Biochemist: The target is a Knr4/Smi1-like domain-containing protein from Alteromonadales, possibly just one domain of it: METMNLYQSFVEKFAQSTATASISELESVESTLKAELPGSYKNFIASFGATHNPTLLDVTVETDSDLSDLNEFVQVSNFVKFNEMYWSGGMPRTVYAFATDCSGNAFCFELSSDIGEVFLYDTDFNELESLELTFDQLLGEYLSLVGV

The starting binder is a nanobody, numbered sequentially rather than by an antibody scheme: EVQLQASGGGFVQPGGSLRLSCAASGYTFRGLSMGWFRQAPGKEREFVSAIRSRSRDGTYYADSVKGRFTISRDNSKNTVYLQMNSLRAEDTATYYCAPAFYLDGEWEEWFYDYWGQGTQVTVSS

In silico complex, binder last:
């Protein structure tokens, strides 16, 4: 299975709008963070932008899923400023947010890795938990909630 | 290296039962939907059953096994099970477990290279 088919299916089913981003904007984020963003995430954003996916909440509720809704990707142009706000609010500086759920909890990658393991930072309890999924696998889990 | 190890196969008579287990060493799949697939000699691999990681009622079955097979998981043991009842000769196959996802009307595996050898189920009188 090609990962582009995975991304296109996710966008077709869930995305209602997107904020486009260039490769150079992503490289600027990497330079500022002194970290390499996961290749899977960069491929998704370069192809489809930072999408807004508002219907995912309804899907997670209707299927009684424990998975938080991947509501909106952080706009690449605001990536560093967005993360400074979350770090100042208590998010561990070992991670950075790439998306949020509808409640403002943050989907995160680790600064020290580019493999794309996803964590969820719960802002109400100031807790960080591994979802035990990579970025691609997370998208696959949302796709598996619909059309079965 | 990550290995998914399916076990619990064997020889049974038609109408018999077997319970298959799937465990990983060095790998956690609690966050993933998981599937059972099977392949008989000379045939293409086919979907048998799937279970979602994050939904209470997220079990799915191929039409040929509905009502006879039950998939379950025990996340505390990082293990997925397939209870096979009322076995038939056409259930004879090597059974494999894998992380899976649903796309375009089909359950698909993420990675073929990590499945291990599977477990043989043989149903014969």

How does it sit?

Structural biologist: Every structure and binding change here is a computational prediction, not an observation. The nanobody lies across the target's helix from D136 to V146. CDR1 meets target E132, L133, Q137 and E141, CDR2 reaches the target's T63 to L67 loop, and CDR3 spans target M1, L6 and much of the helix. This design is our first baseline.

Biochemist: What happens with G31→H and S33→Y in CDR1?

Structural biologist: G31 grazes target L131, E132, L133 and E141, while S33 hydrogen-bonds to target E141 through both backbone and side chain. The variant ranks far lower, with no reliable pose. Two rings may be too bulky where such small residues sat.

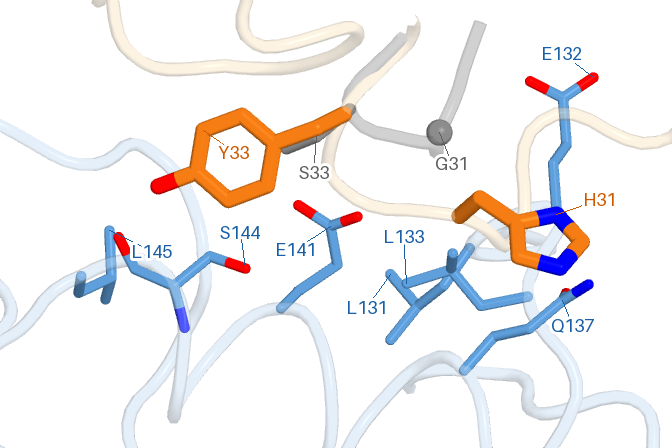
G31→H and S33→Y overlaid on the baseline pose near target E132 and E141, with old side chains gray, new ones orange and target residues blue. The close-ups each come from a single predicted structure, whose polar contacts are dashed; the text counts only contacts that most of the models share.

Biochemist: And L103→E with D104→E in CDR3?

Structural biologist: L103 rests against target L143, and D104 brushes target S9. The pair is predicted to diminish binding, and the placement becomes uncertain. Putting a charge against a hydrophobic patch is a plausible cost.

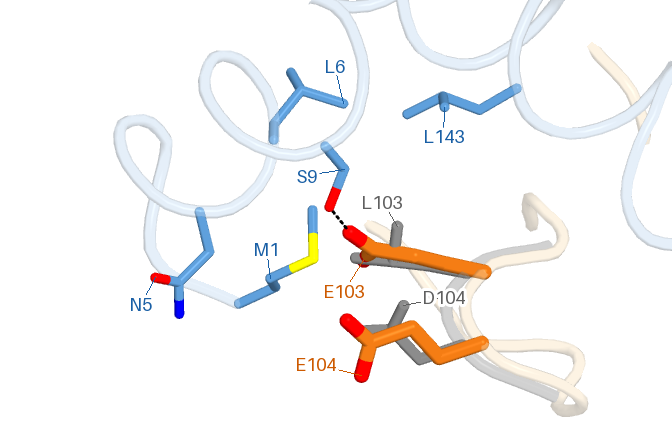
L103→E and D104→E near target L6, S9 and L143.

Biochemist: How about T28→L and L32→F?

Structural biologist: T28 leans on target E132, and L32 on target L133 and Q137. This trial scores far below the baseline and yields no dependable pose. The phenyl ring may crowd the helix, though either change could be responsible.

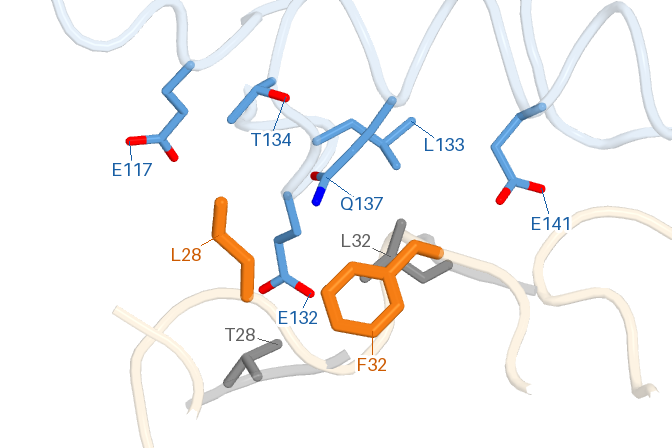
L32→F and T28→L near target E132, L133 and Q137.

Biochemist: What do G31→T and F101→V do?

Structural biologist: G31 has only its glancing contacts, and F101 lies against target M1 and G140. The calculation favors the pair, which becomes the baseline. T31 hydrogen-bonds to the backbone of target E132 and contacts L133, while V101 stays on target G140. Binder Y60 gains a hydrogen bond to target G147 as binder Y102 loses its own, and binder S55 loses one to target T63. Threonine plausibly anchors CDR1, but the trial doesn't separate the two changes.

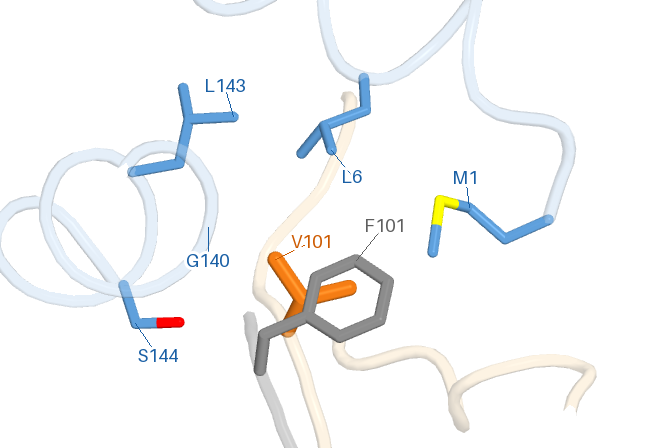
F101→V near target M1, G140 and L143.

Biochemist: Next, T31→I with R54→F?

Structural biologist: T31 makes those new contacts. R54 in CDR2 hydrogen-bonds through its backbone to target S65 and D66, forms a salt bridge with D66, and lies against L67 and E141. The variant is strongly disfavored, with no trustworthy pose. Both changes remove polar groups, and phenylalanine seems a poor substitute for arginine between acidic residues.

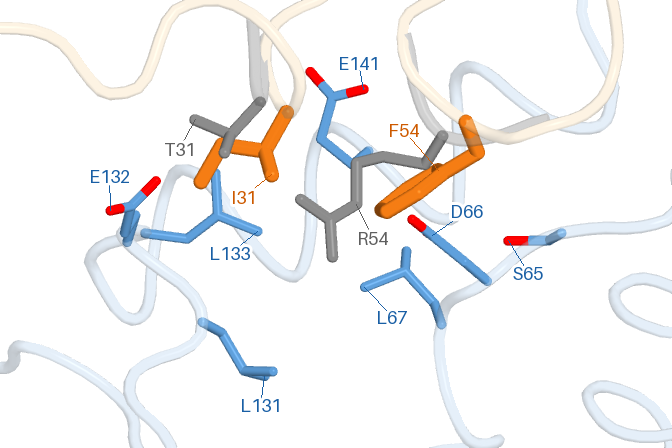
R54→F and T31→I overlaid on the baseline pose near target D66, E132 and E141.

Biochemist: What about R52→L and W110→S?

Structural biologist: R52 contacts target L145 and hydrogen-bonds to its backbone. W110 spreads over target M1, L6, D136, Q137 and G140. Together the changes are predicted to boost binding, and both carry forward. L52 nestles against target S144 and L145, while S110 only skims M1. Binder S55 regains its hydrogen bond, and binder Y60 loses its bond to target G147. Leucine against leucine is a sensible match, but the contacts don't explain why losing so much tryptophan surface is tolerated.

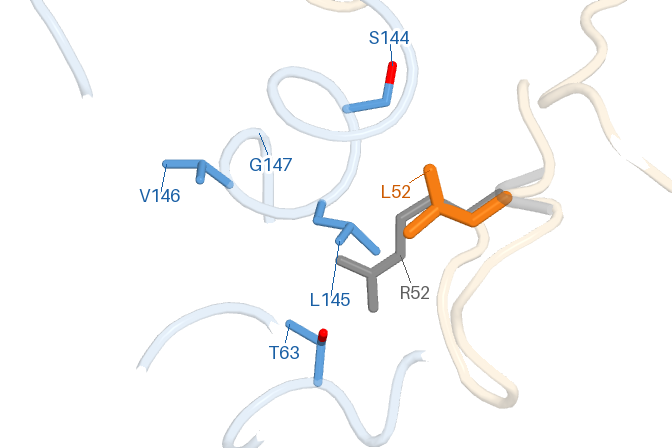
R52→L near target S144 and L145.

Biochemist: And R54→I with R56→F?

Structural biologist: R54 holds its salt bridge to target D66 and also bonds to the backbone of L131. R56 pairs with target D64. The design ranks far lower and cannot be placed with confidence. Removing both positive charges probably leaves the acidic loop without partners.

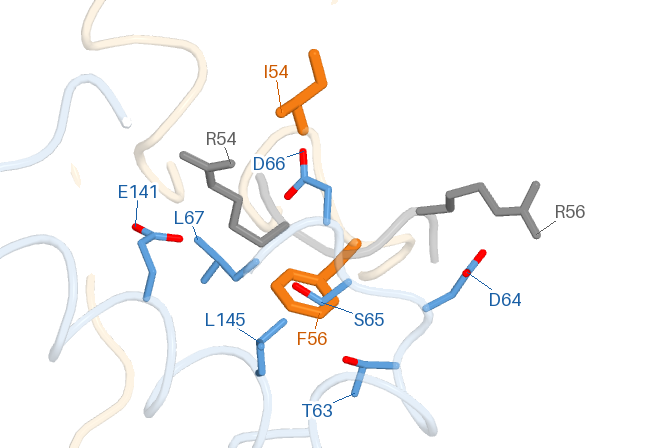
R54→I and R56→F overlaid on the baseline pose near target D64, D66 and E141.

Biochemist: How do T28→I and S55→R fare?

Structural biologist: T28 now just brushes target E132, while S55 sits against target T63 and hydrogen-bonds to its backbone. The result scores far below the baseline. I28 makes no lasting contact, and R55 still touches T63 without the hydrogen bond. Binder L52 also loses target L145, and binder L103 loses target L6. The long arginine may disturb the wider fit.

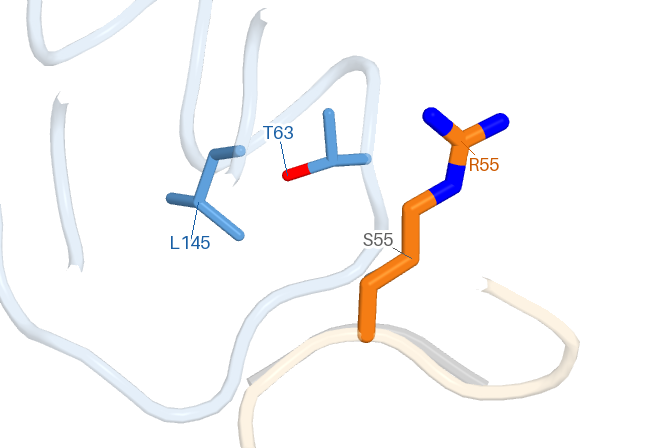
S55→R near target T63 and L145.

Biochemist: What about D104→E with E109→L?

Structural biologist: In this baseline, D104 hydrogen-bonds to target S9 and sits near the similarly charged E12. E109 grazes target M1. The calculation disfavors the pair. E104 loses the hydrogen bond but stays near E12, L109 finds no steady partner, and binder L32 slips off target L133. The longer acid likely keeps the repulsion without the compensation.

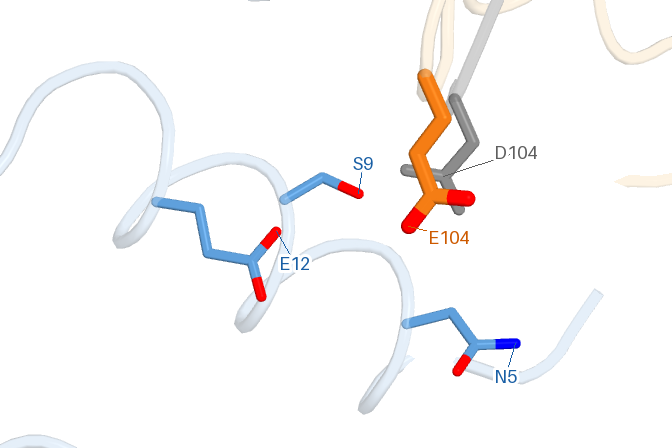
D104→E near target N5, S9 and E12.

Biochemist: And L52→E with V101→A?

Structural biologist: L52 lies against target S144 and L145, and V101 against target M1 and G140. Predicted binding falls sharply, and no convincing pose emerges. Glutamate brings negative charge to an already acidic target, and alanine may leave a gap over the helix.

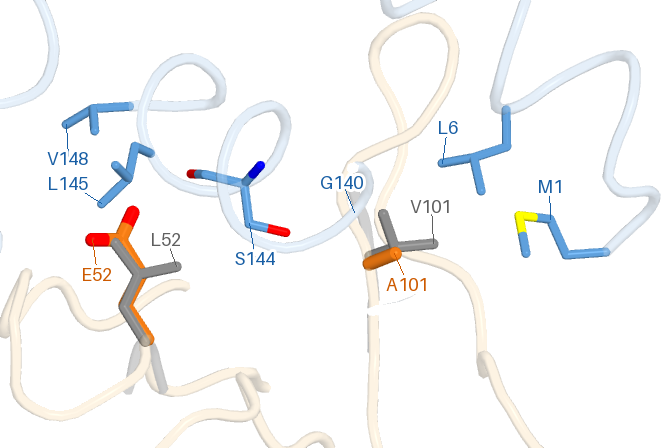
V101→A and L52→E overlaid on the baseline pose near target G140, S144 and L145.

Biochemist: What comes of S55→Y and A100→W?

Structural biologist: S55 has its hydrogen bond to target T63, and A100 lightly touches target S144. This variant ranks far lower, without a reliable pose. Both rings probably demand more room than exists, consistent with the earlier trial that enlarged position 55.

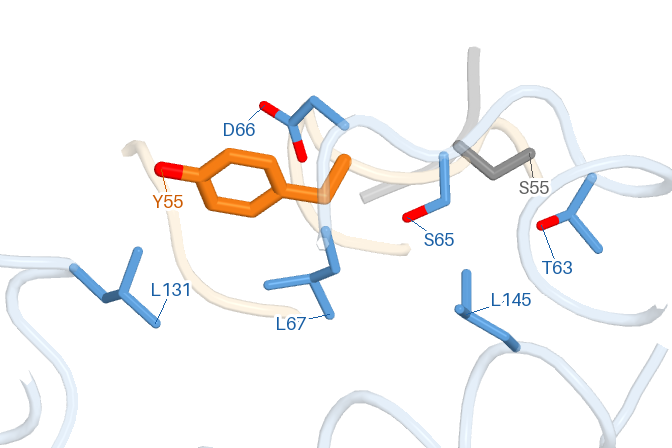
S55→Y overlaid on the baseline pose near target T63, S65 and L67.

Biochemist: How about S33→A and S110→P?

Structural biologist: S33 hydrogen-bonds to target E141, and S110 skims target M1. The pair is strongly disfavored, and its position on the target is uncertain. Alanine lacks the hydroxyl that E141 accepts a bond from, while proline could distort CDR3. Either might be enough.

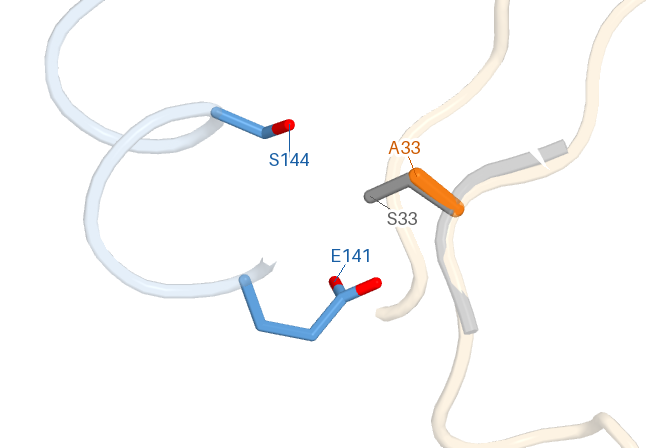
S33→A overlaid on the baseline pose near target E141 and S144.

Biochemist: And R56→S with Y102→M?

Structural biologist: R56 forms the salt bridge with target D64. Y102 contacts target G147 and bonds through its backbone to target S144. The variant ranks about level, so the baseline stays. S56 has no steady contact, while M102 keeps both of tyrosine's interactions. Unless the effects cancel, neither that salt bridge nor the ring seems essential, which points toward R54 as the more important arginine.

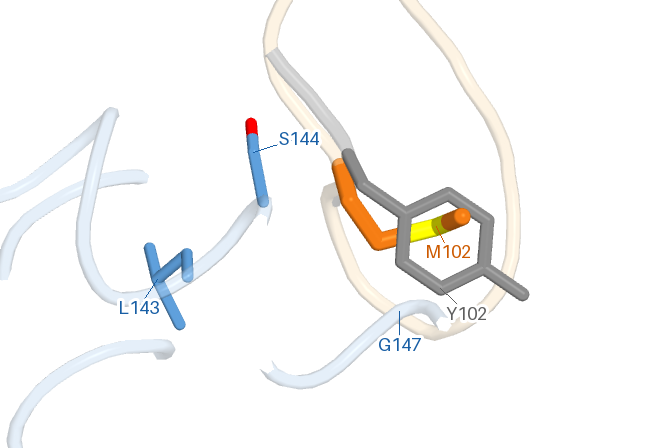
Y102→M near target L143, S144 and G147.

Biochemist: What do R56→H and L103→F give?

Structural biologist: R56 pairs with target D64, and L103 now rests on target M1 and L6. They score below the baseline. H56 touches and hydrogen-bonds to D64, while F103 contacts target M1, N5 and S9 but not L6. Since losing the salt bridge appears tolerable, I suspect the ring fits this patch less well than leucine.

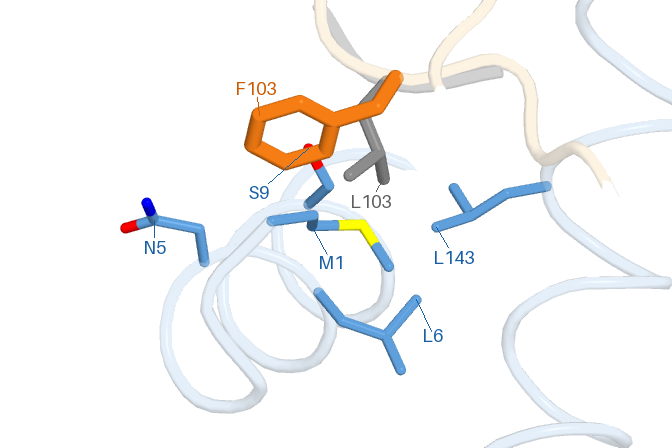
L103→F near target M1, N5, L6 and S9.

Biochemist: What about S33→T with E108→V?

Structural biologist: S33 bonds to target E141, and E108 grazes target M1. The design ranks higher and becomes the baseline. T33 keeps the E141 bonds and adds contact with target S144, while V108 has no steady partner. Binder L32 loses contact with target L133, and binder S55 sits less snugly on target T63. Threonine may help by adding a methyl group while keeping the hydroxyl, though removing an acid near this acidic target could also contribute.

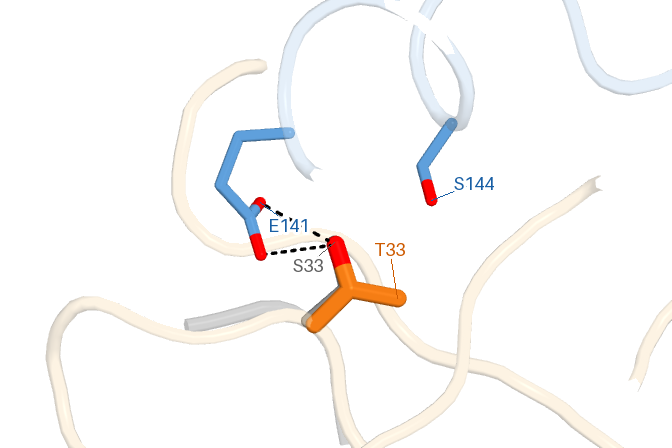
S33→T near target E141 and S144.

Biochemist: And T31→I with Y112→H?

Structural biologist: T31 contacts target E132 and L133 and bonds to the E132 backbone. Y112 lies against target Q137 and hydrogen-bonds to it. The changes are predicted to diminish binding. I31 keeps the packing without the hydrogen bond, and H112 only brushes target T134, D136 and Q137. Both lost bonds may matter. Because the pose survives with I31 here, R54→F looks the likelier cause of the earlier lost pose.

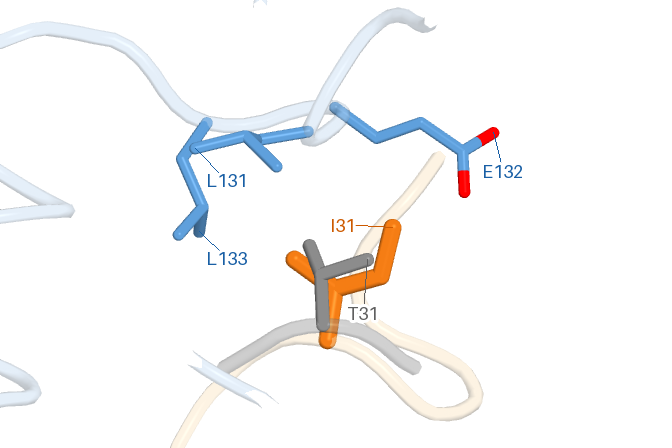
T31→I near target L131, E132 and L133.

Biochemist: Which design is best overall?

Structural biologist: The one carrying G31→T, S33→T, R52→L, F101→V, E108→V and W110→S. It ranks far higher than the start, and its interface is predicted with confidence: EVQLQASGGGFVQPGGSLRLSCAASGYTFRTLTMGWFRQAPGKEREFVSAILSRSRDGTYYADSVKGRFTISRDNSKNTVYLQMNSLRAEDTATYYCAPAVYLDGEWVESFYDYWGQGTQVTVSS

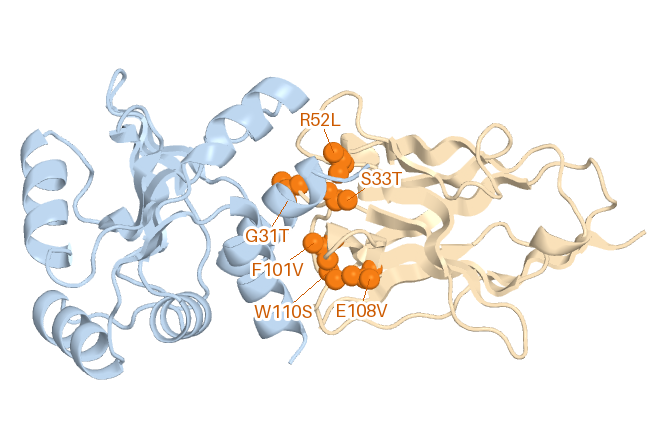
The final complex, with the target pale blue, the binder pale orange and side chains that differ from the start as orange spheres.

Biochemist: So what does this target want from a binder?

Structural biologist: The changes come in pairs, so individual preferences are inferences. The predictions favor small hydroxyl-bearing residues at binder positions 31, 33 and 55, bonding to the target's E132 backbone, E141 side chain and T63 backbone. They favor arginine at 54, between target D66 and E141, and tyrosine at 112, against target Q137. Binder R30 also pairs with target E132, though no trial tests it.

Moderate aliphatic side chains suit the rest: binder L32 on target Q137, L52 on L145, V101 on G140 and L103 on L6. Positions 56 and 102 look more forgiving, and 110 doesn't need tryptophan. The predictions argue against bulky side chains at the small polar positions, acids at 52 or 103, a longer acid at 104, and hydrophobic replacements for R54.